The target is a SinR family protein from Acinetobacter, possibly just one domain of it. The site is a mostly helical surface, with one helix running into an acidic loop, and the binder is an antibody Fv.

Target sequence: MAVYSITYDLIKTKDYEKLFKGIELISGGNWARPTASQWLISSTKTSAQVRDYLLGCIDTDDKLFVVEIKPDTWASWNISKNVESWFLKPSI

Starting design: VH: QVQLQESGAGLVKPSETLSLTCGVAGGSVSFKFLSWIRQPPGKGLEWIGEIIDEDVTNYNPSLKSRVTISVDTSKSQFSLKLSSVTAADTAVYYCARGSSELRNPGILAYWGQGTLVTVSS VL: DIQMTQSPSILSASVGDRVTITCRASQSIKKYLAWYQQKPGKAPTLVIYDASNLQSGVPSRFSGTESGTEFTLTISSLQPDDFATYYCQQQASRPFTFGQGTKLEIK

A model of the two together, with the target as the first chain:
């Protein structure tokens, strides 16, 4: 299991709904959303597999970055308790 | 090396469903951009749609909701269904796959040989 | 949808000629354009991707360039094997539309 941070910029006025549904599906529902443009997921997939899957949810000129993070070394400010509690789950 | 092969019925009656399968040898279908393209006789190419894995699909709006693309990872195959066909759907149908080395999801690096499907009574 | 307009529809040329085929996009597609070659009765084959990158195994006489929304495929010295129909395809926004094609014929 790896924890990924997914960040994005959709350049055109595009409905984010397809991207968000894609993130929910590839994560198997194991996700948190710290900011409007950032999701955290836990997954058995590689970062390349996550990226390639999500490329089907965005346009080619949109930006997408998938990076693995250490789930036990983080700091936050003004982030919801639900997101902070996500890091404490046994599956993380 | 990756090789694609279309199969399915070459003759389909009007109002019925066109159904094709693409077998993929020498490569994976998992997390690949899997596409269908068609070409009416003597005419240009038309992108039908794509699937990535099992549940990310994108279809050409010109075909409305008549298109379903699906993948069977265990058989290394993906499929096209086009419902309610008419004579206008007569075409050579190609399957194609993206290359993970190129990273651009729209690049169709591998193509099947194509199969003619005729819609006729 | 992004419309791709190819010109000319038919191009007659002789072996050894330098030929150019043009494709224009109805809006910005940046570099996200591919060129395909198709011979009669055969599947298309990829020639150029991302506007200017030559696909592996394609002869160096083929090249691609872009200027704004116009894209050009150039064959520097035409060979007998190059007589075919050429298609551009934009790969920026779905549906990934093709140009109408350019038939390159022997003069």
């Amino acid at each position: 299991m790896a924890v990924y941070s997914i960040t994005y910029d959709l350049i055109k006025t595009k409905d984010y709904e397809k991207l968000f549904k894609g993130i929910e599906l590839i994560s198997g529902g194991n996700w948190a959303r710290p900011t409007a443009s950032q999701w955290l997921i836990s997954s058995t997939k590689t970062s390349a597999q996550v990226r390639d899957y999500l490329l089907g949810c965005i346009d080619t000129d949109d930006k997408l970055f998938v990076v693995e993070i250490k789930p036990d070394t983080w700091a936050s400010w003004n982030i919801s308790k639900n997101v902070e509690s996500w890091f404490l789950k046994p599956s993380i | 090396q990756v090789q694609l092969q279309e199969s399915g019925a070459g003759l389909v009656k009007p109002s019925e469903t066109l159904s094709l399968t693409c077998g993929v040898a020498g490569g994976s279908v998992s997390f690949k951009f899997l596409s269908w393209i068609r070409q009416p006789p003597g005419k240009g190419l038309e992108w039908i749609g794509e699937i990535i894995d099992e549940d990310v699909t994108n279809y050409n709006p010109s075909l409305k909701s008549r298109v379903t693309i699906s993948v069977d990872t265990s058989k290394s195959q993906f499929s096209l269904k086009l419902s309610s066909v008419t004579a206008a759907d007569t075409a050579v149908y190609y399957c194609a796959r993206g290359s993970s080395e190129l990273r651009n999801p729209g690049i169709l690096a591998y193509w099947g040989q194509g199969t003619l499907v005729t819609v006729s009574s | 949808d992004i419309q791709m307009t190819q010109s000319p529809s038919i191009l007659s040329a002789s072996v050894g000629d330098r030929v150019t085929i043009t494709c224009r996009a109805s809006q910005s597609i940046k570099k996200y354009l591919a060129w395909y070659q198709q011979k009669p009765g055969k599947a298309p084959t990829l020639v150029i991707y991302d506007a200017s990158n030559l696909q592996s195994g394609v002869p160096s006489r083929f090249s691609g360039t872009e200027s704004g929304t116009e894209f050009t495929l150039t064959i520097s010295s035409l060979q007998p094997d190059d007589f075919a129909t050429y298609y551009c395809q934009q790969q920026a926004s779905r549906p990934f539309t093709f140009g109408q094609g350019t038939k390159l014929e022997i003069k």

All structures and binding outcomes here are inferred by computation, not measured. Numbering is sequential along each chain, and antibody residues are marked VH or VL.

In the starting model, VH covers the target helix bearing Q49, D52, Y53, L55 and G56, and also reaches target K18. VL meets the end of that helix and the target loop from I58 to D61.

## Mutant 1: VL R94→Y

VL R94, in CDR-L3, hydrogen-bonds to the backbone of target L55 and I58 and rests against G56. With tyrosine there, the Fv is a far poorer predicted binder than the starting design, which remains the current lead. No reliable pose emerges. Arginine probably suits the carbonyls exposed at the helix end, offering a positive charge and several donors that tyrosine cannot match.

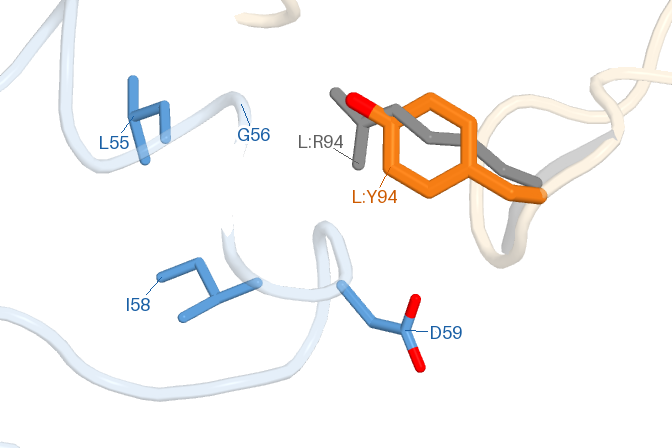
VL R94→Y overlaid on the lead's pose, with the old side chain gray, the new one orange, and target L55, G56, I58 and D59 blue. The close-ups each come from a single predicted structure, whose polar contacts are dashed; the text counts only contacts that most of the models share.

## Mutant 2: VL R94→L and VL F96→L

Leucines replace the same arginine and VL F96, which only grazes target T60. The pair is predicted to be very harmful, and the Fv cannot be placed with confidence. Leucine's side chain donates no hydrogen bonds, which may suffice as an explanation, though the two effects cannot be separated.

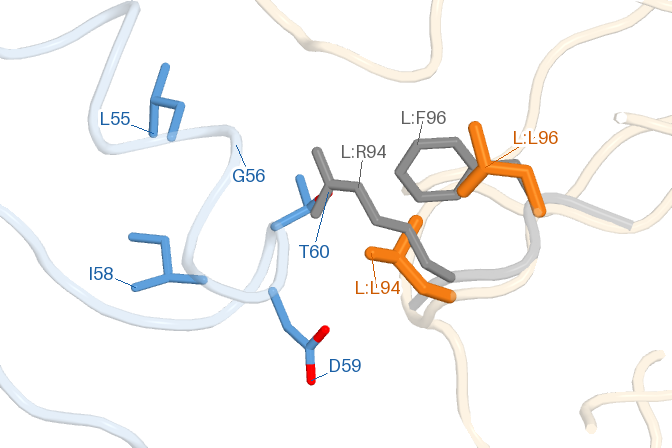
VL R94→L and VL F96→L overlaid on the lead's pose, beside target L55, G56, I58 and T60.

## Mutant 3: VH R103→Q and VL R94→A

VH R103, in CDR-H3, lies against the like-charged target R51, while VL R94 holds the helix end. This mutant is a much poorer predicted binder, with no dependable pose. Any relief of repulsion by glutamine is presumably outweighed by the loss of the VL arginine's bonds.

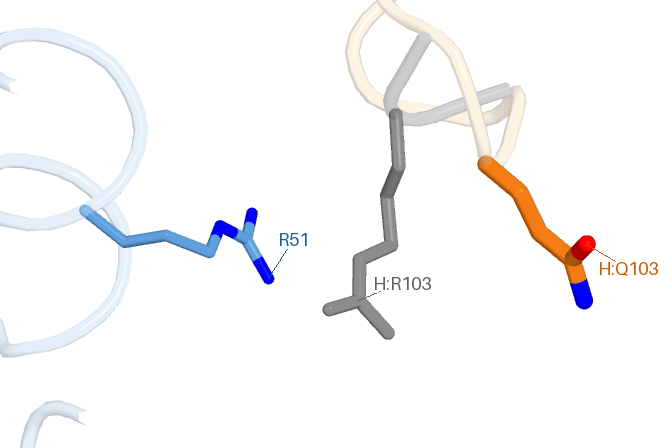
VH R103→Q overlaid on the lead's pose, beside target R51.

## Mutant 4: VH V56→S and VL R94→I

VH V56, in CDR-H2, nestles against target Y53, G56 and C57, and changes here along with the backbone-binding VL R94. The substitutions are predicted to do severe harm. The geometry is uncertain, but serine would offer less nonpolar surface, and isoleucine could not reproduce arginine's hydrogen bonds.

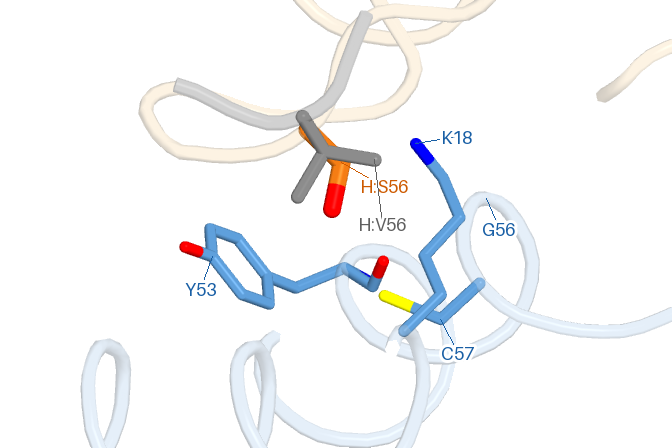
VH V56→S overlaid on the lead's pose, among target K18, Y53, G56 and C57.

## Mutant 5: VH D53→F and VH N58→W

In CDR-H2, VH D53 leans on target Y53, and VH N58 hydrogen-bonds to target K18 and the backbone of G56. Making both aromatic gives a poorer predicted binder whose placement is unresolved. The rings may be too bulky, and tryptophan is unlikely to copy asparagine's double role as donor and acceptor.

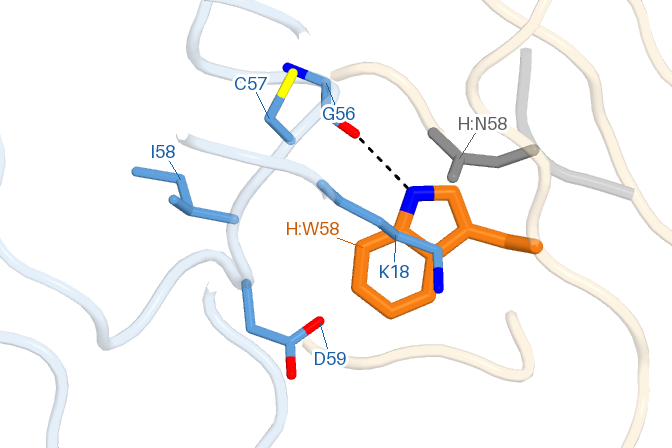
VH N58→W with target K18 and the stretch from G56 to D59.

## Mutant 6: VH F31→M and VH N58→S

VH F31, in CDR-H1, touches target Q49, while VH N58 bridges target K18 and G56. The combination is predicted to be harmful. There is no trustworthy pose to inspect, but serine may be too short for the bridge, and methionine lacks the ring's flat packing face.

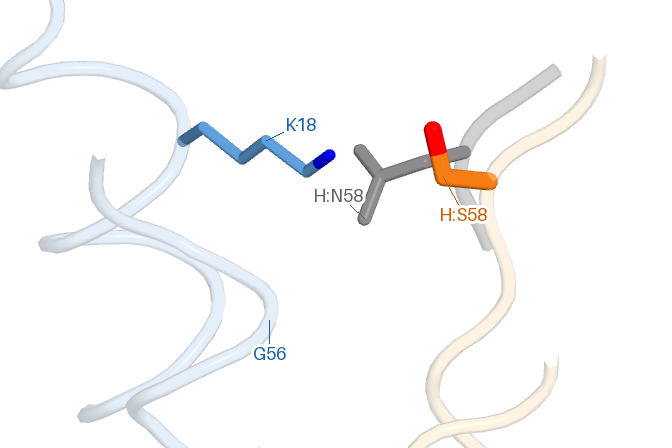
VH N58→S beside target K18 and G56.

## Mutant 7: VH D55→V and VL A92→Y

VH D55 both packs against and hydrogen-bonds to target Y53, and VL A92 pairs backbone to backbone with target T60. The result is a far poorer predicted binder, without a settled orientation. Valine gives up a polar side chain and tyrosine might crowd the target loop, so either could be responsible.

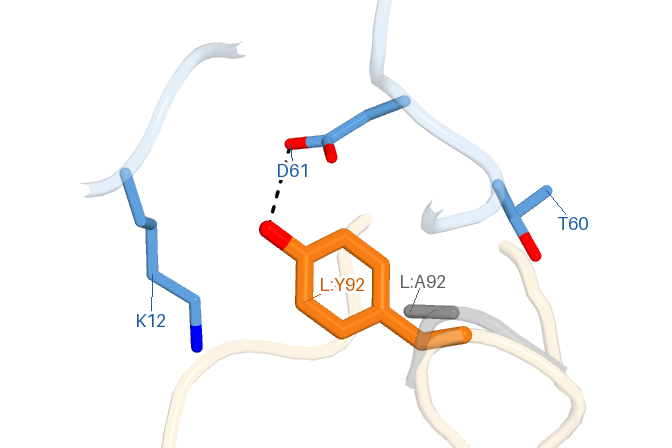
VL A92→Y with target K12, T60 and D61.

## Mutant 8: VH F33→R and VH V56→F

VH F33 lies on target D52 and L55, and VH V56 on target Y53, G56 and C57. Replacing both is predicted to be strongly harmful, and no clear pose results. Although arginine could in principle pair with target D52, losing one ring and forcing in another probably spoils the fit along the helix.

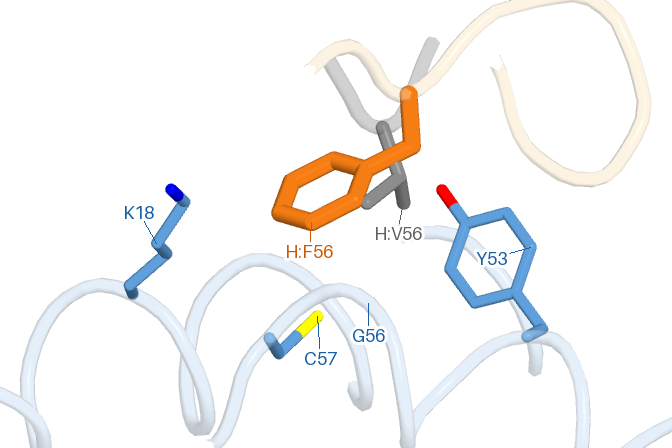
VH V56→F among target K18, Y53, G56 and C57.

## Mutant 9: VL S93→T and VL R94→N

VL S93 makes only glancing contact with target K12 and D59, next to VL R94 at the helix end. This Fv is a much poorer predicted binder, and its contacts cannot be read reliably. Asparagine can donate hydrogen bonds, but it lacks the reach and charge that likely matter here.

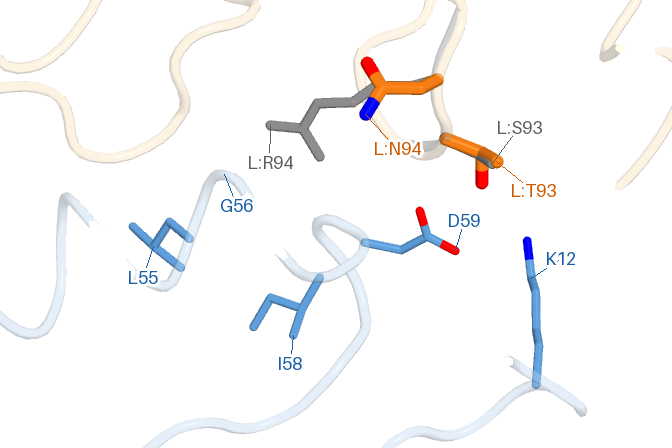
VL S93→T and VL R94→N overlaid on the lead's pose, near target K12, L55, I58 and D59.

## Mutant 10: VL S93→K

Here VL S93, at the fringe of target K12 and D59, changes alone. Lysine is predicted to be helpful, and this mutant becomes the current lead. The new side chain lies against target D59. It also approaches the positive target K14, but added contact with the acidic loop seems to outweigh that repulsion.

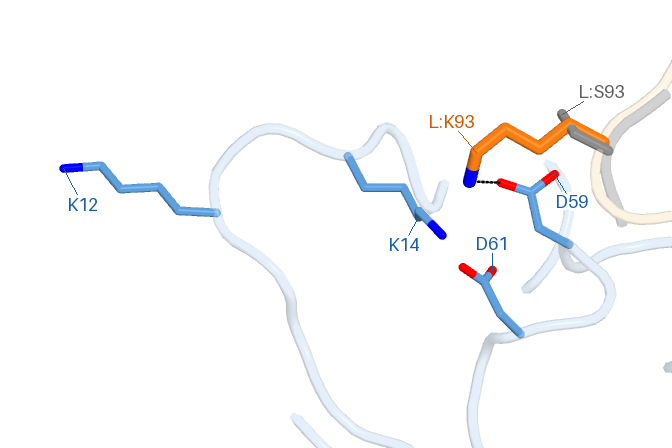
VL S93→K with target K12, K14, D59 and D61.

## Mutant 11: VH G106→L and VL Q91→L

VH G106, in CDR-H3, has no consistent target contact, and VL Q91 hydrogen-bonds through its backbone to target T60. With both leucines added to the current lead, the Fv is a better predicted binder, and both are kept.

VH L106 now packs against target T60, while VL L91 preserves the backbone bond. Elsewhere, VH K32 gains a salt bridge to target D52, VH I52 meets target G56, and VH R103 loses its like-charge contact with target R51. The gain could come from filling space beside the loop or from these wider shifts, and neither leucine can be credited alone.

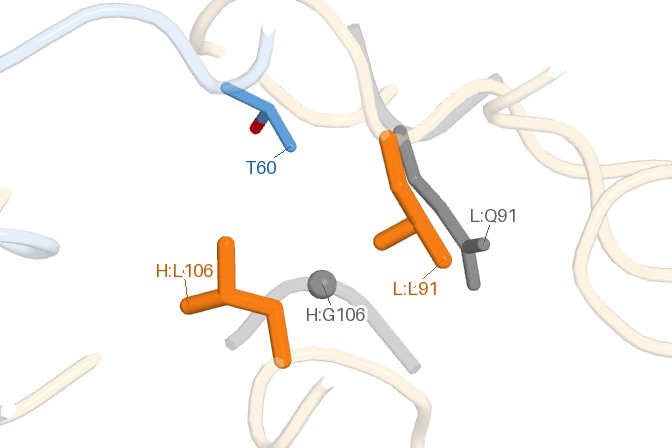
VH G106→L and VL Q91→L around target T60.

## Mutant 12: VH G98→S and VL A92→V

VH G98 makes no lasting contact with the target, whereas VL A92 binds target T60 through its backbone. Together the substitutions are predicted to help, and they join the current lead.

VL V92 retains those bonds and adds packing against target D61, which VL Y32 no longer contacts. VH F31 settles against target I26, K45 and Q49, while the VH K32 salt bridge and the contact of VH I52 with target G56 disappear. Valine's modest bulk plausibly improves the fit. VH S98 still has no steady partner on the target, so contacts do not explain any part it plays.

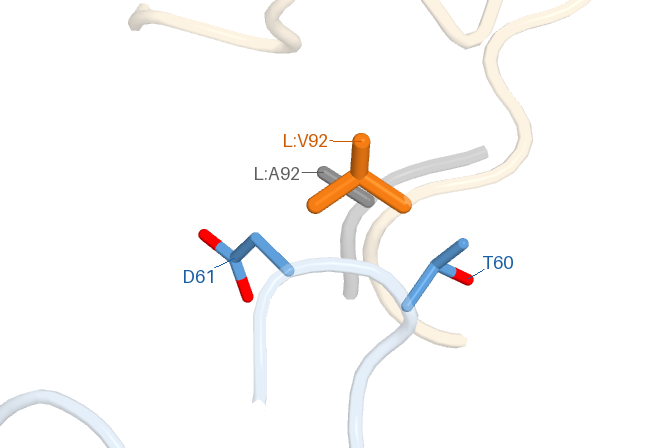
VL A92→V beside target T60 and D61.

## Mutant 13: VL K30→N and VL R94→N

VL K30, in CDR-L1, rests on target D61, and VL R94 still grips the backbone of target L55 and I58. Two asparagines make a far poorer predicted binder than the current lead, with no convincing pose. Removing two long, positive side chains near the acidic loop probably costs both attraction and hydrogen bonding.

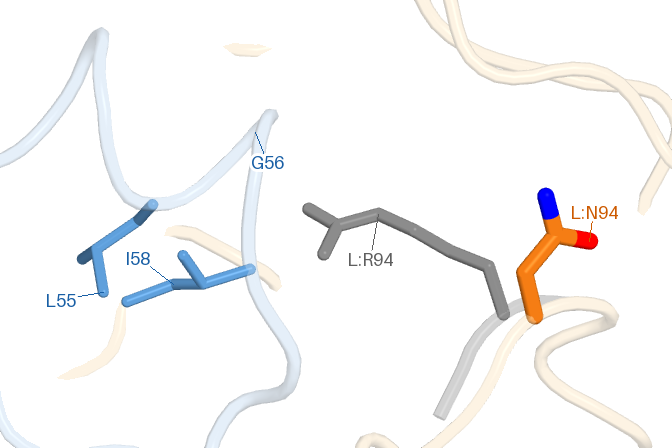
VL R94→N overlaid on the lead's pose, beside target L55, G56 and I58.

## Mutant 14: VH L106→Q and VL R94→S

VH L106 covers target T60, and VL R94 engages the helix end. This pair is predicted to be very harmful. VL S94 keeps no stable target contact, and VH Q106 only brushes target L55 and T60. VL Y32 regains target D61, but VH I52 loses target D52 and Y53, and VH P105 loses target D52, suggesting that the loosening spreads along the helix.

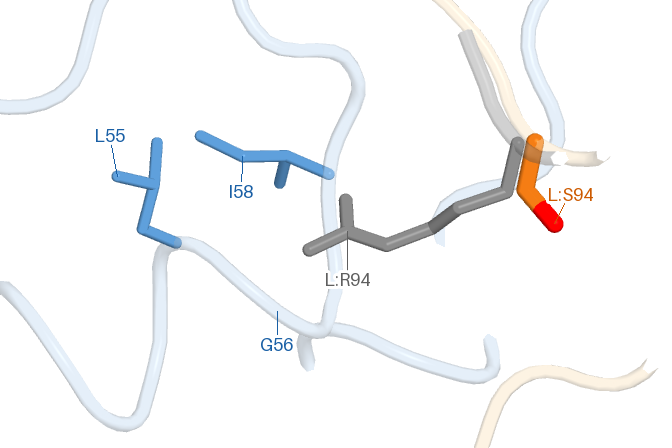
VL R94→S with target L55, G56 and I58.

## Mutant 15: VH N58→F

VH N58, the link between target K18 and the G56 backbone, now changes by itself. The mutant is a much poorer predicted binder. Phenylalanine makes neither hydrogen bond and scarcely reaches target K18. Together with the tryptophan and serine mutants, this suggests that the position needs a polar group of asparagine's size.

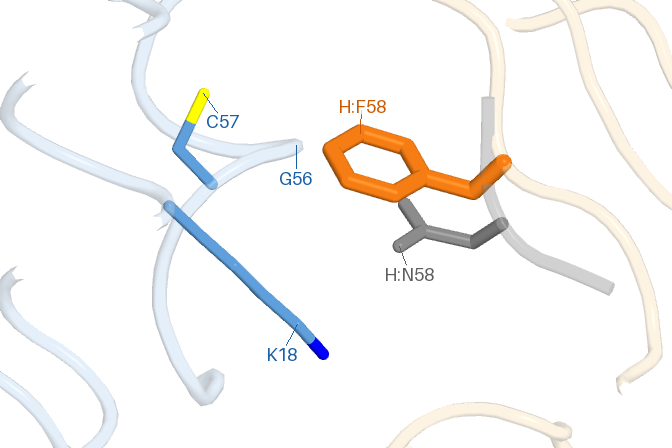
VH N58→F beside target K18, G56 and C57.

## The resulting design

The best design is mutant 12, which carries VH G98→S, VH G106→L, VL Q91→L, VL A92→V and VL S93→K. It is a far better predicted binder than the start, and its interface is modelled with confidence.

Final design: VH: QVQLQESGAGLVKPSETLSLTCGVAGGSVSFKFLSWIRQPPGKGLEWIGEIIDEDVTNYNPSLKSRVTISVDTSKSQFSLKLSSVTAADTAVYYCARSSSELRNPLILAYWGQGTLVTVSS VL: DIQMTQSPSILSASVGDRVTITCRASQSIKKYLAWYQQKPGKAPTLVIYDASNLQSGVPSRFSGTESGTEFTLTISSLQPDDFATYYCQQLVKRPFTFGQGTKLEIK

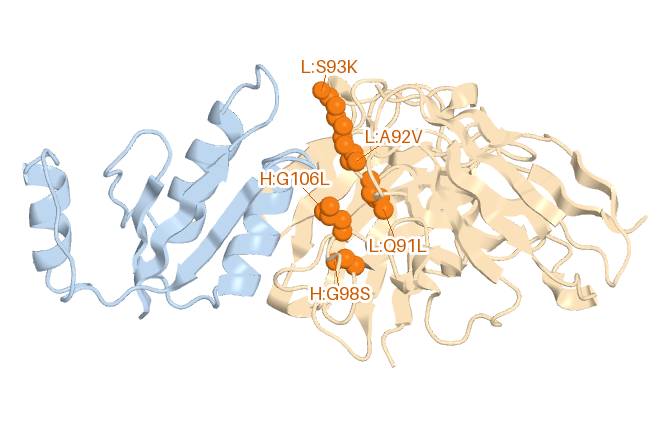
The final complex, with the target pale blue, the binder pale orange, and side chains that differ from the start as orange spheres.

## What this target wants

The predictions favor precise hydrogen bonding at the end of the target helix, from arginine at VL 94 and asparagine at VH 58. Every mutant lacking either fares worse, including a single substitution at each. Along the helix, the favored design keeps aromatic rings at VH 31 and 33, a compact valine at VH 56, and aspartates at VH 53 and 55 beside target Y53, though these positions change only in pairs.

The predicted gains cluster around target D59, T60 and D61. Lysine at VL 93 helps by itself, while leucines at VH 106 and VL 91 and valine at VL 92 belong to helpful pairs that preserve the backbone bonds to target T60. The models therefore favor adding positive charge and moderate aliphatic bulk around this loop, and argue against shortening the polar anchors or trading them for hydrophobic or aromatic side chains.